The starting design was an antibody Fv modelled against a TonB-dependent receptor from Pseudomonadota, or possibly one domain of it. Both chains gathered around one target loop, and the heavy chain also reached across to a strand.

Target sequence: MRAQSHASLHDFTVDIAFFSGGEQYATQSYTLRASTWFSAEQQALQMSINSVYDNPRIPDLSRSATVRSV

Starting design: VH: QVQLQESGAGLVKPSETLSLTCGVAGGSIWLVFDSWIRQPPGKGLEWIGEIMSSGTTNYNPSLKSRVTISVDTSKSQFSLKLSSVTAADTAVYYCARADLRRPTGLALEYWGQGTLVTVSS VL: DIQMTQSPSILSASVGDRVTITCRASQSIYVMLAWYQQKPGKAPTLVIYDATNLHSGVPSRFSGTESGTEFTLTISSLQPDDFATYYCQQVYSTSPTFGQGTKLEIK

Every structure here, and every gain, loss or tie in binding, was computed rather than measured. Numbering is sequential along each chain and follows no antibody scheme.

Target R57 sat at the centre of the interface. It formed a salt bridge with heavy-chain E50, lay against heavy-chain F33 and L106 and light-chain P96, and made backbone hydrogen bonds with light-chain V91 and S93. The light chain also covered target V52, N55 and P56, while heavy-chain L31, L100 and R101 met the strand at target E23 and Y25. Each design was built on the best one so far, the reference, and compared with it.

The first design carried light-chain S93T, at a CDR-L3 serine with a backbone hydrogen bond to target R57. The variant was predicted to bind about as well as the reference and was not kept. Threonine made the same bond, as might be expected of a main-chain interaction.

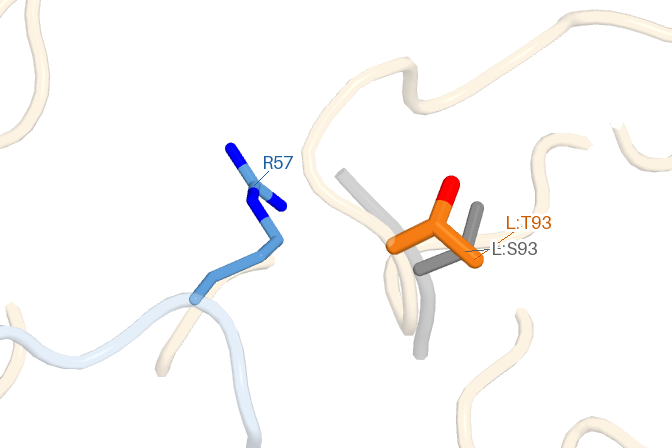
Light-chain S93T beside target R57, with the old side chain gray, the new one orange and the target blue. Dashes in these pictures mark polar contacts in a single prediction; a bond that most other predictions lack is treated as absent in the text.

Next came heavy-chain L106S + light-chain P96E. The CDR-H3 leucine had rested against target N55 and R57, and the CDR-L3 proline against R57. Predicted affinity was neither clearly raised nor lowered, so the reference stood. The serine hydrogen-bonded to target N55 and the glutamate formed a salt bridge with R57, but the pose shifted. Heavy-chain W30 and L31 found new packing, while heavy-chain L31 lost target E23, heavy-chain L100 lost Y25 and light-chain M32 lost N55. The gains and losses may simply have cancelled.

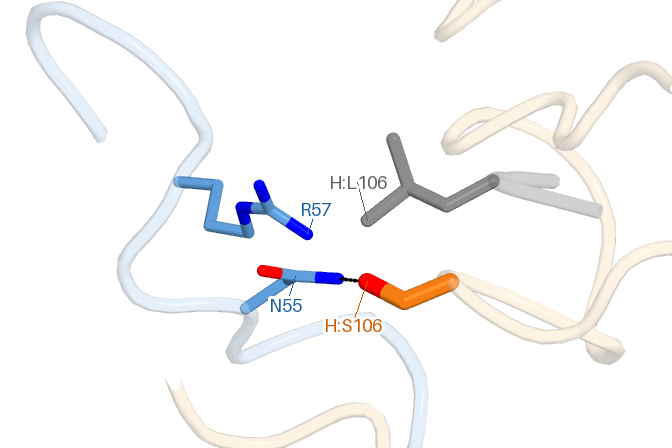
Heavy-chain L106S with target N55 and R57.

Heavy-chain F33E + L106M changed two residues flanking target R57, the leucine also touching N55. The result was a predicted loss of affinity, and the pair was dropped. The complex could not be modelled reliably, leaving no contacts to interpret. An acid near an arginine looks attractive, but it may have been a poor substitute for the CDR-H1 aromatic ring, and the methionine could also have contributed.

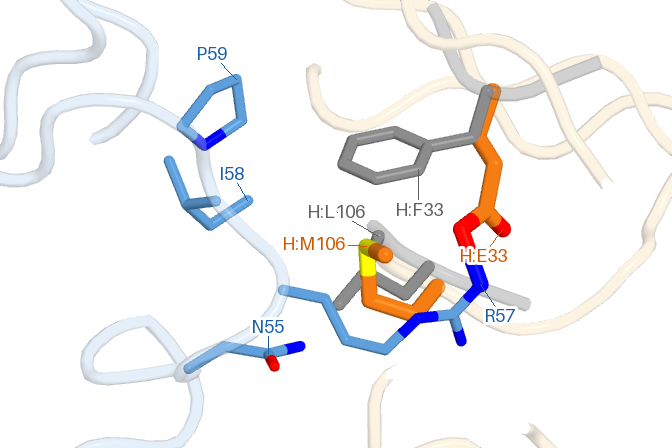
Heavy-chain F33E + L106M with target N55, R57, I58 and P59.

In heavy-chain L31D + L106F, the CDR-H1 leucine had lain on target E23 and Y25, and the CDR-H3 leucine on N55 and R57. The combination was predicted to be highly detrimental to binding and was discarded. No dependable pose emerged. Aspartate would put a negative charge beside target E23 and remove hydrophobic cover from Y25, a plausible cost that this pair could not isolate.

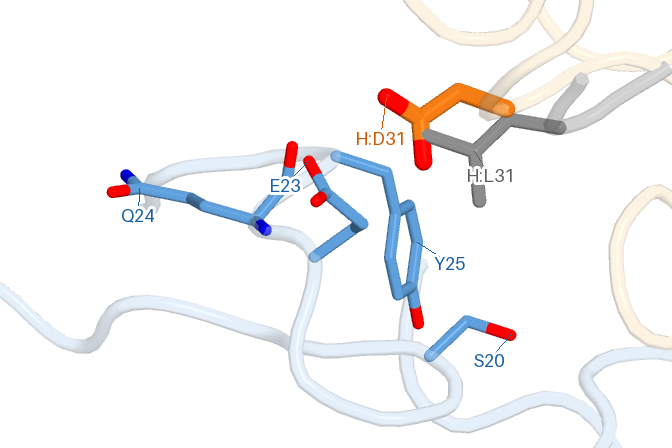
Heavy-chain L31D with target S20, E23, Q24 and Y25.

Heavy-chain F33I + light-chain M32N replaced the ring against target R57 and a CDR-L1 methionine against target V52 and N55. In the calculation this appeared unfavorable to binding, and the reference stayed. The binder's placement was uncertain. Both mutations reduced nonpolar surface facing the target loop, so either might have loosened the fit.

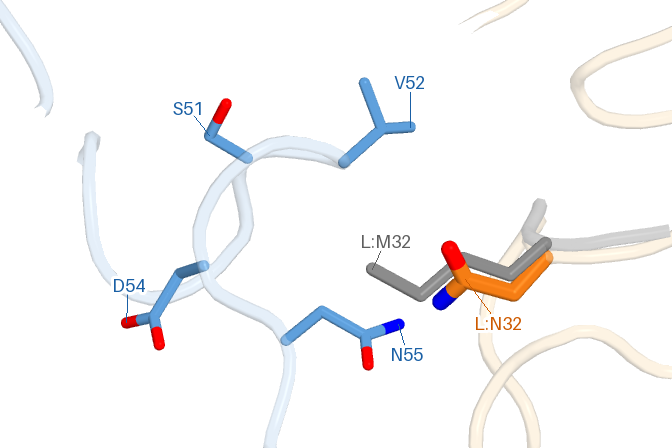
Light-chain M32N with target S51, V52, D54 and N55.

Heavy-chain W30G + L100N removed a CDR-H1 tryptophan that only grazed target E23 and a CDR-H3 leucine lying against target Y25 and I58. Predicted affinity moved sharply downward, and neither mutation was kept. Again there was no trustworthy pose. Loss of the leucine's packing seemed a likely cause, although glycine could also have made CDR-H1 more flexible.

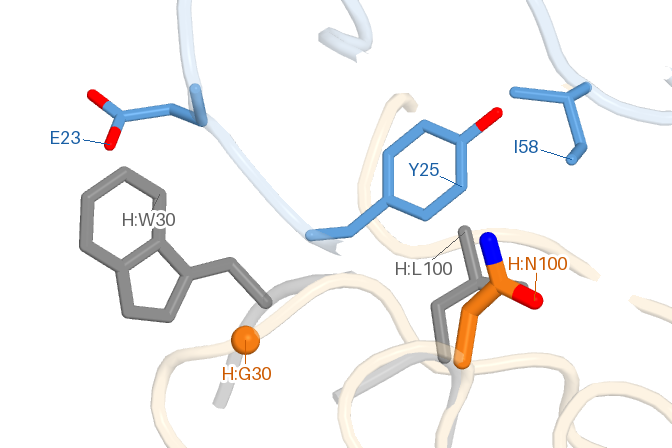
Heavy-chain W30G + L100N, laid onto the earlier design's pose, with target E23, Y25 and I58.

Heavy-chain M52Y altered a CDR-H2 methionine that touched target P59. This variant was predicted to bind better and became the reference. Tyrosine kept the proline contact and added a hydrogen bond to target S20. Aromatic rings sit well against proline, and the hydroxyl probably helped by letting one side chain engage both loop and strand.

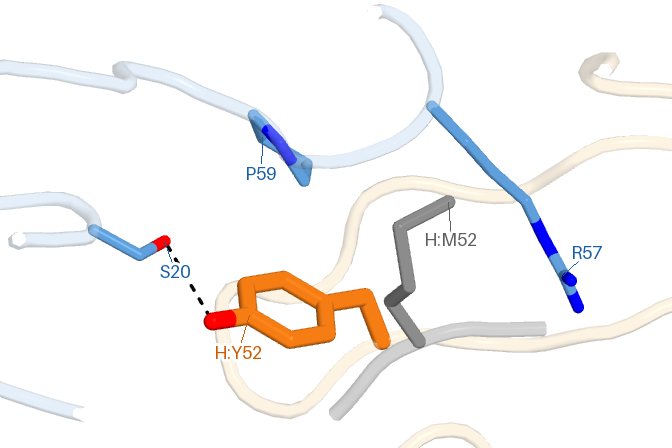
Heavy-chain M52Y with target S20, R57 and P59.

Light-chain Y30R + D50N changed a CDR-L1 tyrosine with no persistent target contact and a CDR-L2 aspartate that by then only brushed target V52. Relative to the reference, computed affinity was raised, and both mutations were carried forward. The arginine hydrogen-bonded to the backbone of target S51 and D54, and the asparagine settled against V52. Arginine's reach and multiple donors suit exposed loop carbonyls, while removing a charge beside valine may have eased burial. Neither mutation was tested alone.

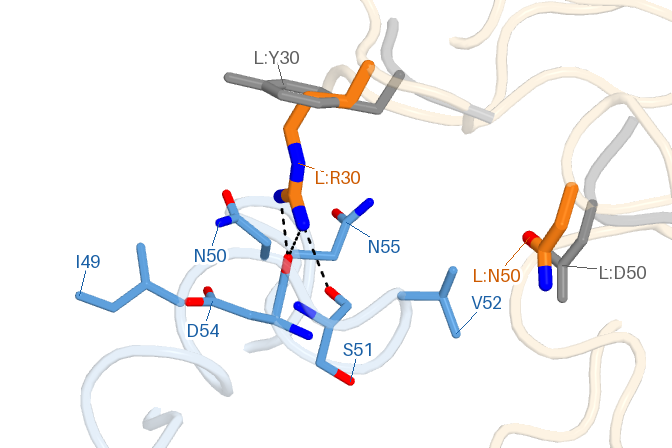
Light-chain Y30R + D50N with target I49, N50, S51, V52, D54 and N55.

Light-chain N50I + V91Y replaced that new asparagine on target V52 and the CDR-L3 valine whose backbone bonded to target R57. The prediction was parity, leaving the reference unchanged. Both interactions survived, and heavy-chain L106 picked up target I58. The two positions appeared tolerant, perhaps because one needed only modest packing and the other worked through its main chain.

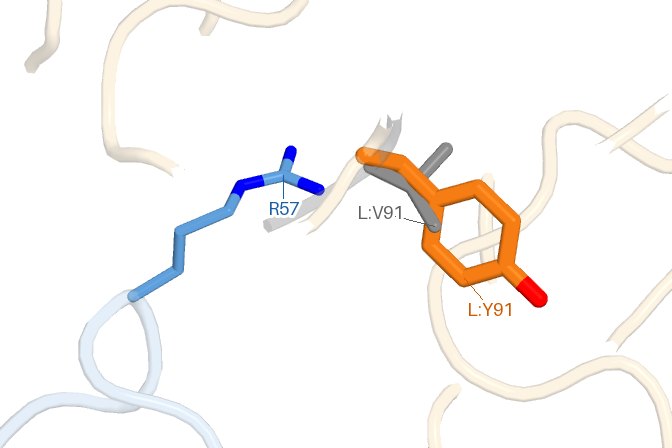
Light-chain V91Y with target R57.

Heavy-chain L100Q + R101M changed neighbours in CDR-H3. In this reference the leucine contacted target Y25 and I58, and the arginine, originally paired with target E23, lay against Y25. The mutations were predicted to be strongly detrimental and were dropped. Yet both new residues kept those partners, and heavy-chain F33 gained target I58, so the contacts did not explain the loss. Burying a polar amide or removing a positive charge near target E23 might have been responsible.

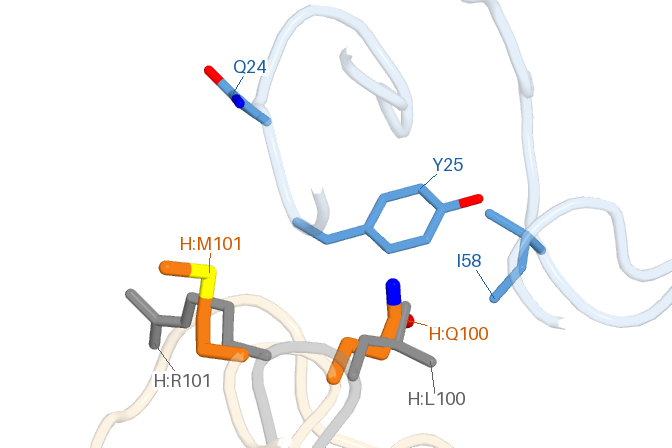
Heavy-chain L100Q + R101M with target Q24, Y25 and I58.

Heavy-chain L31K changed only the leucine lying across target E23 and Y25. Placed in the reference, it appeared very unfavorable to modelled binding and was set aside. Lysine retained both contacts and hydrogen-bonded to the backbone of target S20, and light-chain V91 regained a backbone bond to target N55 that had lapsed since the start. The extra bonds gave no account of the loss. Together with the earlier aspartate design, this suggested that the site preferred a hydrophobic side chain to a charge of either sign.

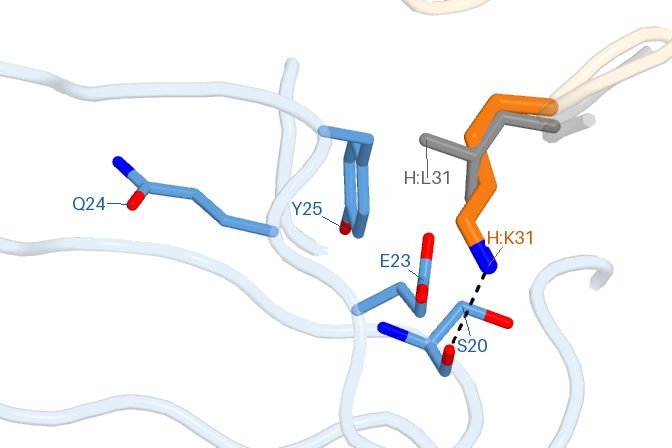
Heavy-chain L31K with target S20, E23, Q24 and Y25.

Light-chain S93D returned to the serine with a backbone bond to target R57. Predicted affinity hardly moved, and serine stayed. Aspartate preserved the bond but formed no salt bridge, so its charge apparently added little despite the nearby arginine.

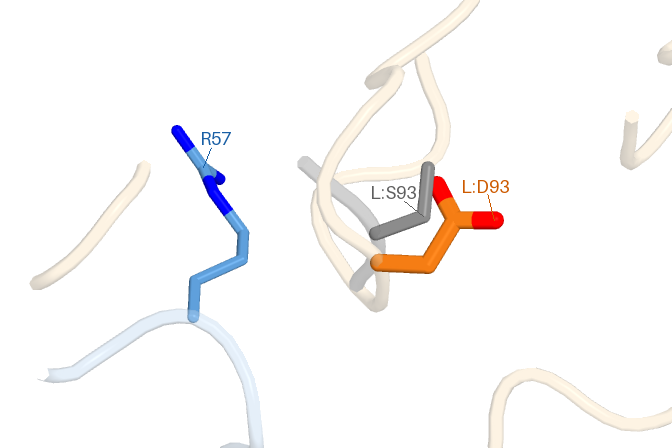
Light-chain S93D with target R57.

Light-chain Y92R replaced the CDR-L3 tyrosine resting on target P56. The variant was expected to bind about as well as the reference and was not adopted. Arginine also lay against the proline, and the light-chain V91 bond to target N55 reappeared. Its long side chain presumably supplied enough surface to stand in for the ring.

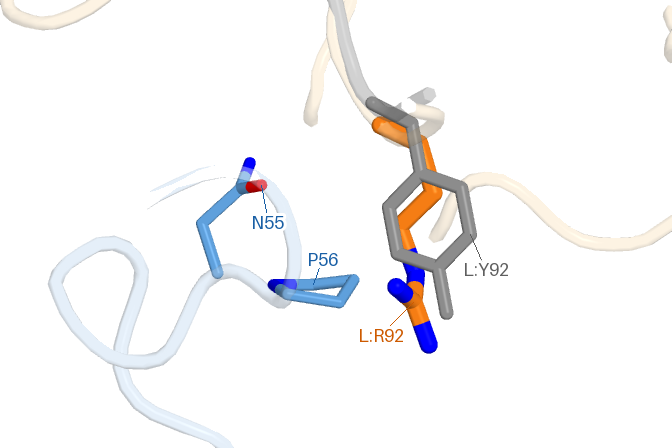
Light-chain Y92R with target N55 and P56.

Light-chain M32L exchanged the methionine on target V52 and N55 for a branched residue of similar size. Computed affinity was about level with the reference, which was retained. Leucine held on to target V52 but lost N55, suggesting that the methionine's contact with the asparagine had been worth little.

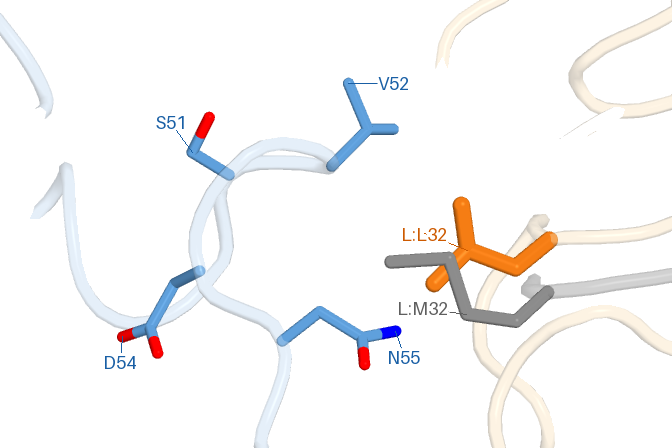
Light-chain M32L with target S51, V52, D54 and N55.

Heavy-chain L100I + L106F changed the leucine on target Y25 and I58 and the one on target N55 and R57. Predicted affinity came out at parity, and neither was kept. Isoleucine touched only target Y25, while phenylalanine contacted N55 and I58. Heavy-chain F33 and Y52 also closed on target I58, and light-chain V91 bonded to N55. Hydrophobic packing seemed able to redistribute at little cost. That pointed toward the aspartate in the earlier heavy-chain L31D + L106F loss, although the backgrounds differed.

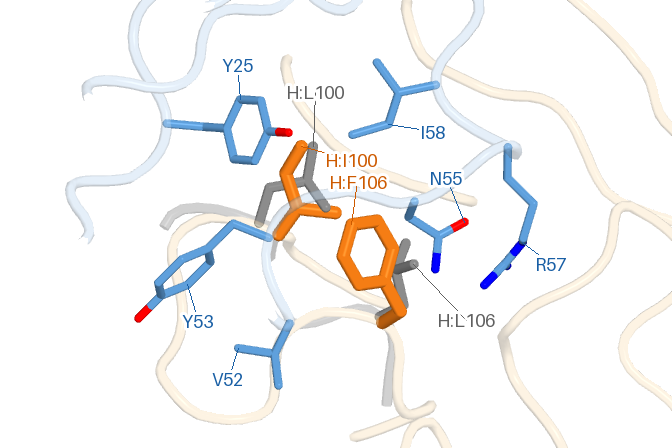
Heavy-chain L100I + L106F with target Y25, V52, Y53, N55, R57 and I58.

Light-chain M32F put an aromatic ring in place of the methionine against target V52 and N55. It was predicted to be beneficial for binding and entered the reference. Phenylalanine kept both contacts. Nearby, light-chain R30 gained packing against target N50 and a hydrogen bond to its backbone, and light-chain V91 bonded to target N55. The broad, rigid ring probably seated the loop better than methionine or leucine had. The V91 bond alone was an unlikely explanation, having also appeared in designs that did not improve.

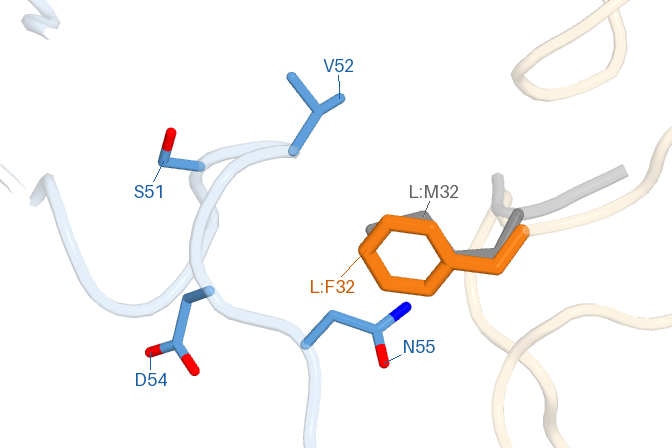
Light-chain M32F with target S51, V52, D54 and N55.

Heavy-chain R101S + light-chain F32Y shortened the residue lying on target Y25 and added a hydroxyl to the ring on target V52 and N55. The pair appeared unfavorable to predicted binding and was dropped. Serine scarcely reached target Y25. Tyrosine kept the ring's packing and hydrogen-bonded to the backbone of target V52 and D54, but light-chain V91 lost its bond to N55. Losing the arginine may have outweighed the new bonds, or the hydroxyl may have been costly to bury.

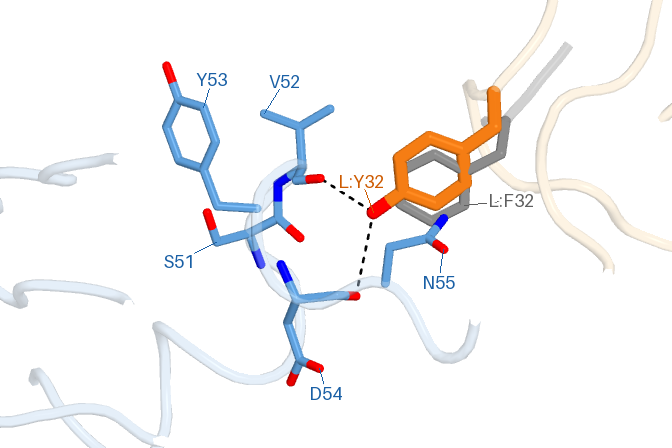
Light-chain F32Y with target S51, V52, Y53, D54 and N55.

Heavy-chain W30S + light-chain S93W replaced a tryptophan that by then had no stable contact and the serine whose backbone bonded to target R57. Under these mutations predicted affinity moved upward, and the design became the reference. The new serine hydrogen-bonded to target E23, whereas the new tryptophan lost the backbone bond and only skimmed R57. A small donor beside the glutamate was the more obvious explanation, but the two effects were not separated.

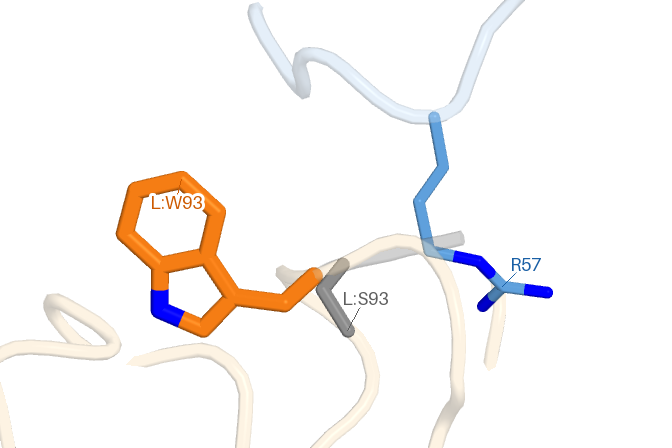
Light-chain S93W with target R57.

That design was the best overall, carrying heavy-chain W30S + M52Y and light-chain Y30R + M32F + D50N + S93W. It was predicted to bind far better than the start, with a confidently modelled interface.

Its sequence: VH: QVQLQESGAGLVKPSETLSLTCGVAGGSISLVFDSWIRQPPGKGLEWIGEIYSSGTTNYNPSLKSRVTISVDTSKSQFSLKLSSVTAADTAVYYCARADLRRPTGLALEYWGQGTLVTVSS VL: DIQMTQSPSILSASVGDRVTITCRASQSIRVFLAWYQQKPGKAPTLVIYNATNLHSGVPSRFSGTESGTEFTLTISSLQPDDFATYYCQQVYWTSPTFGQGTKLEIK

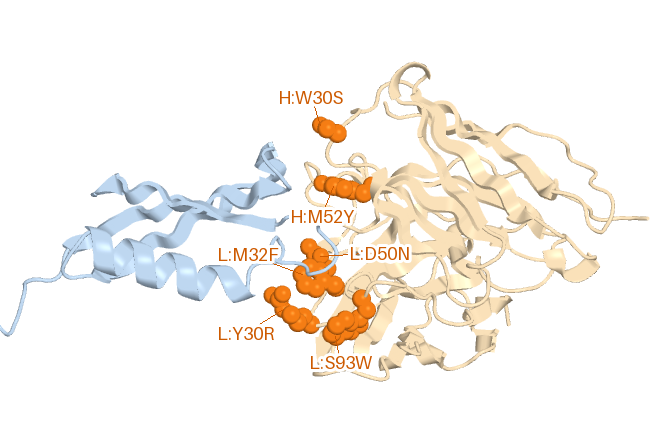
The whole final complex, with the target pale blue, the binder pale orange and the side chains that differ from the start as orange spheres.

Taken together, the predictions favored a binder that enclosed the target loop from S51 to P59 while keeping hydrophobic cover on target Y25. Target R57 was held by heavy-chain E50, which was never varied, with heavy-chain L106 and light-chain P96 alongside. The clearest gains came from aromatic residues: tyrosine at heavy-chain 52, spanning target P59 and S20, and phenylalanine at light-chain 32, over target V52 and N55. On the strand side, the models favored leucine at heavy-chain 31, an aliphatic residue at heavy-chain 100 and probably arginine at heavy-chain 101. Paired mutations also supported arginine at light-chain 30 for the target backbone, a neutral residue at light-chain 50 and serine at heavy-chain 30 for target E23. Light-chain 91 to 93 accepted quite different side chains.

The predictions argued most directly against a charge at heavy-chain 31. With the caution owed to paired mutations, they also disfavored polar residues at heavy-chain 100 and the removal of heavy-chain F33 or R101. Extra acids around target R57 brought no predicted gain, and added hydrogen bonds did not reliably make up for replacing a well-placed hydrophobic side chain.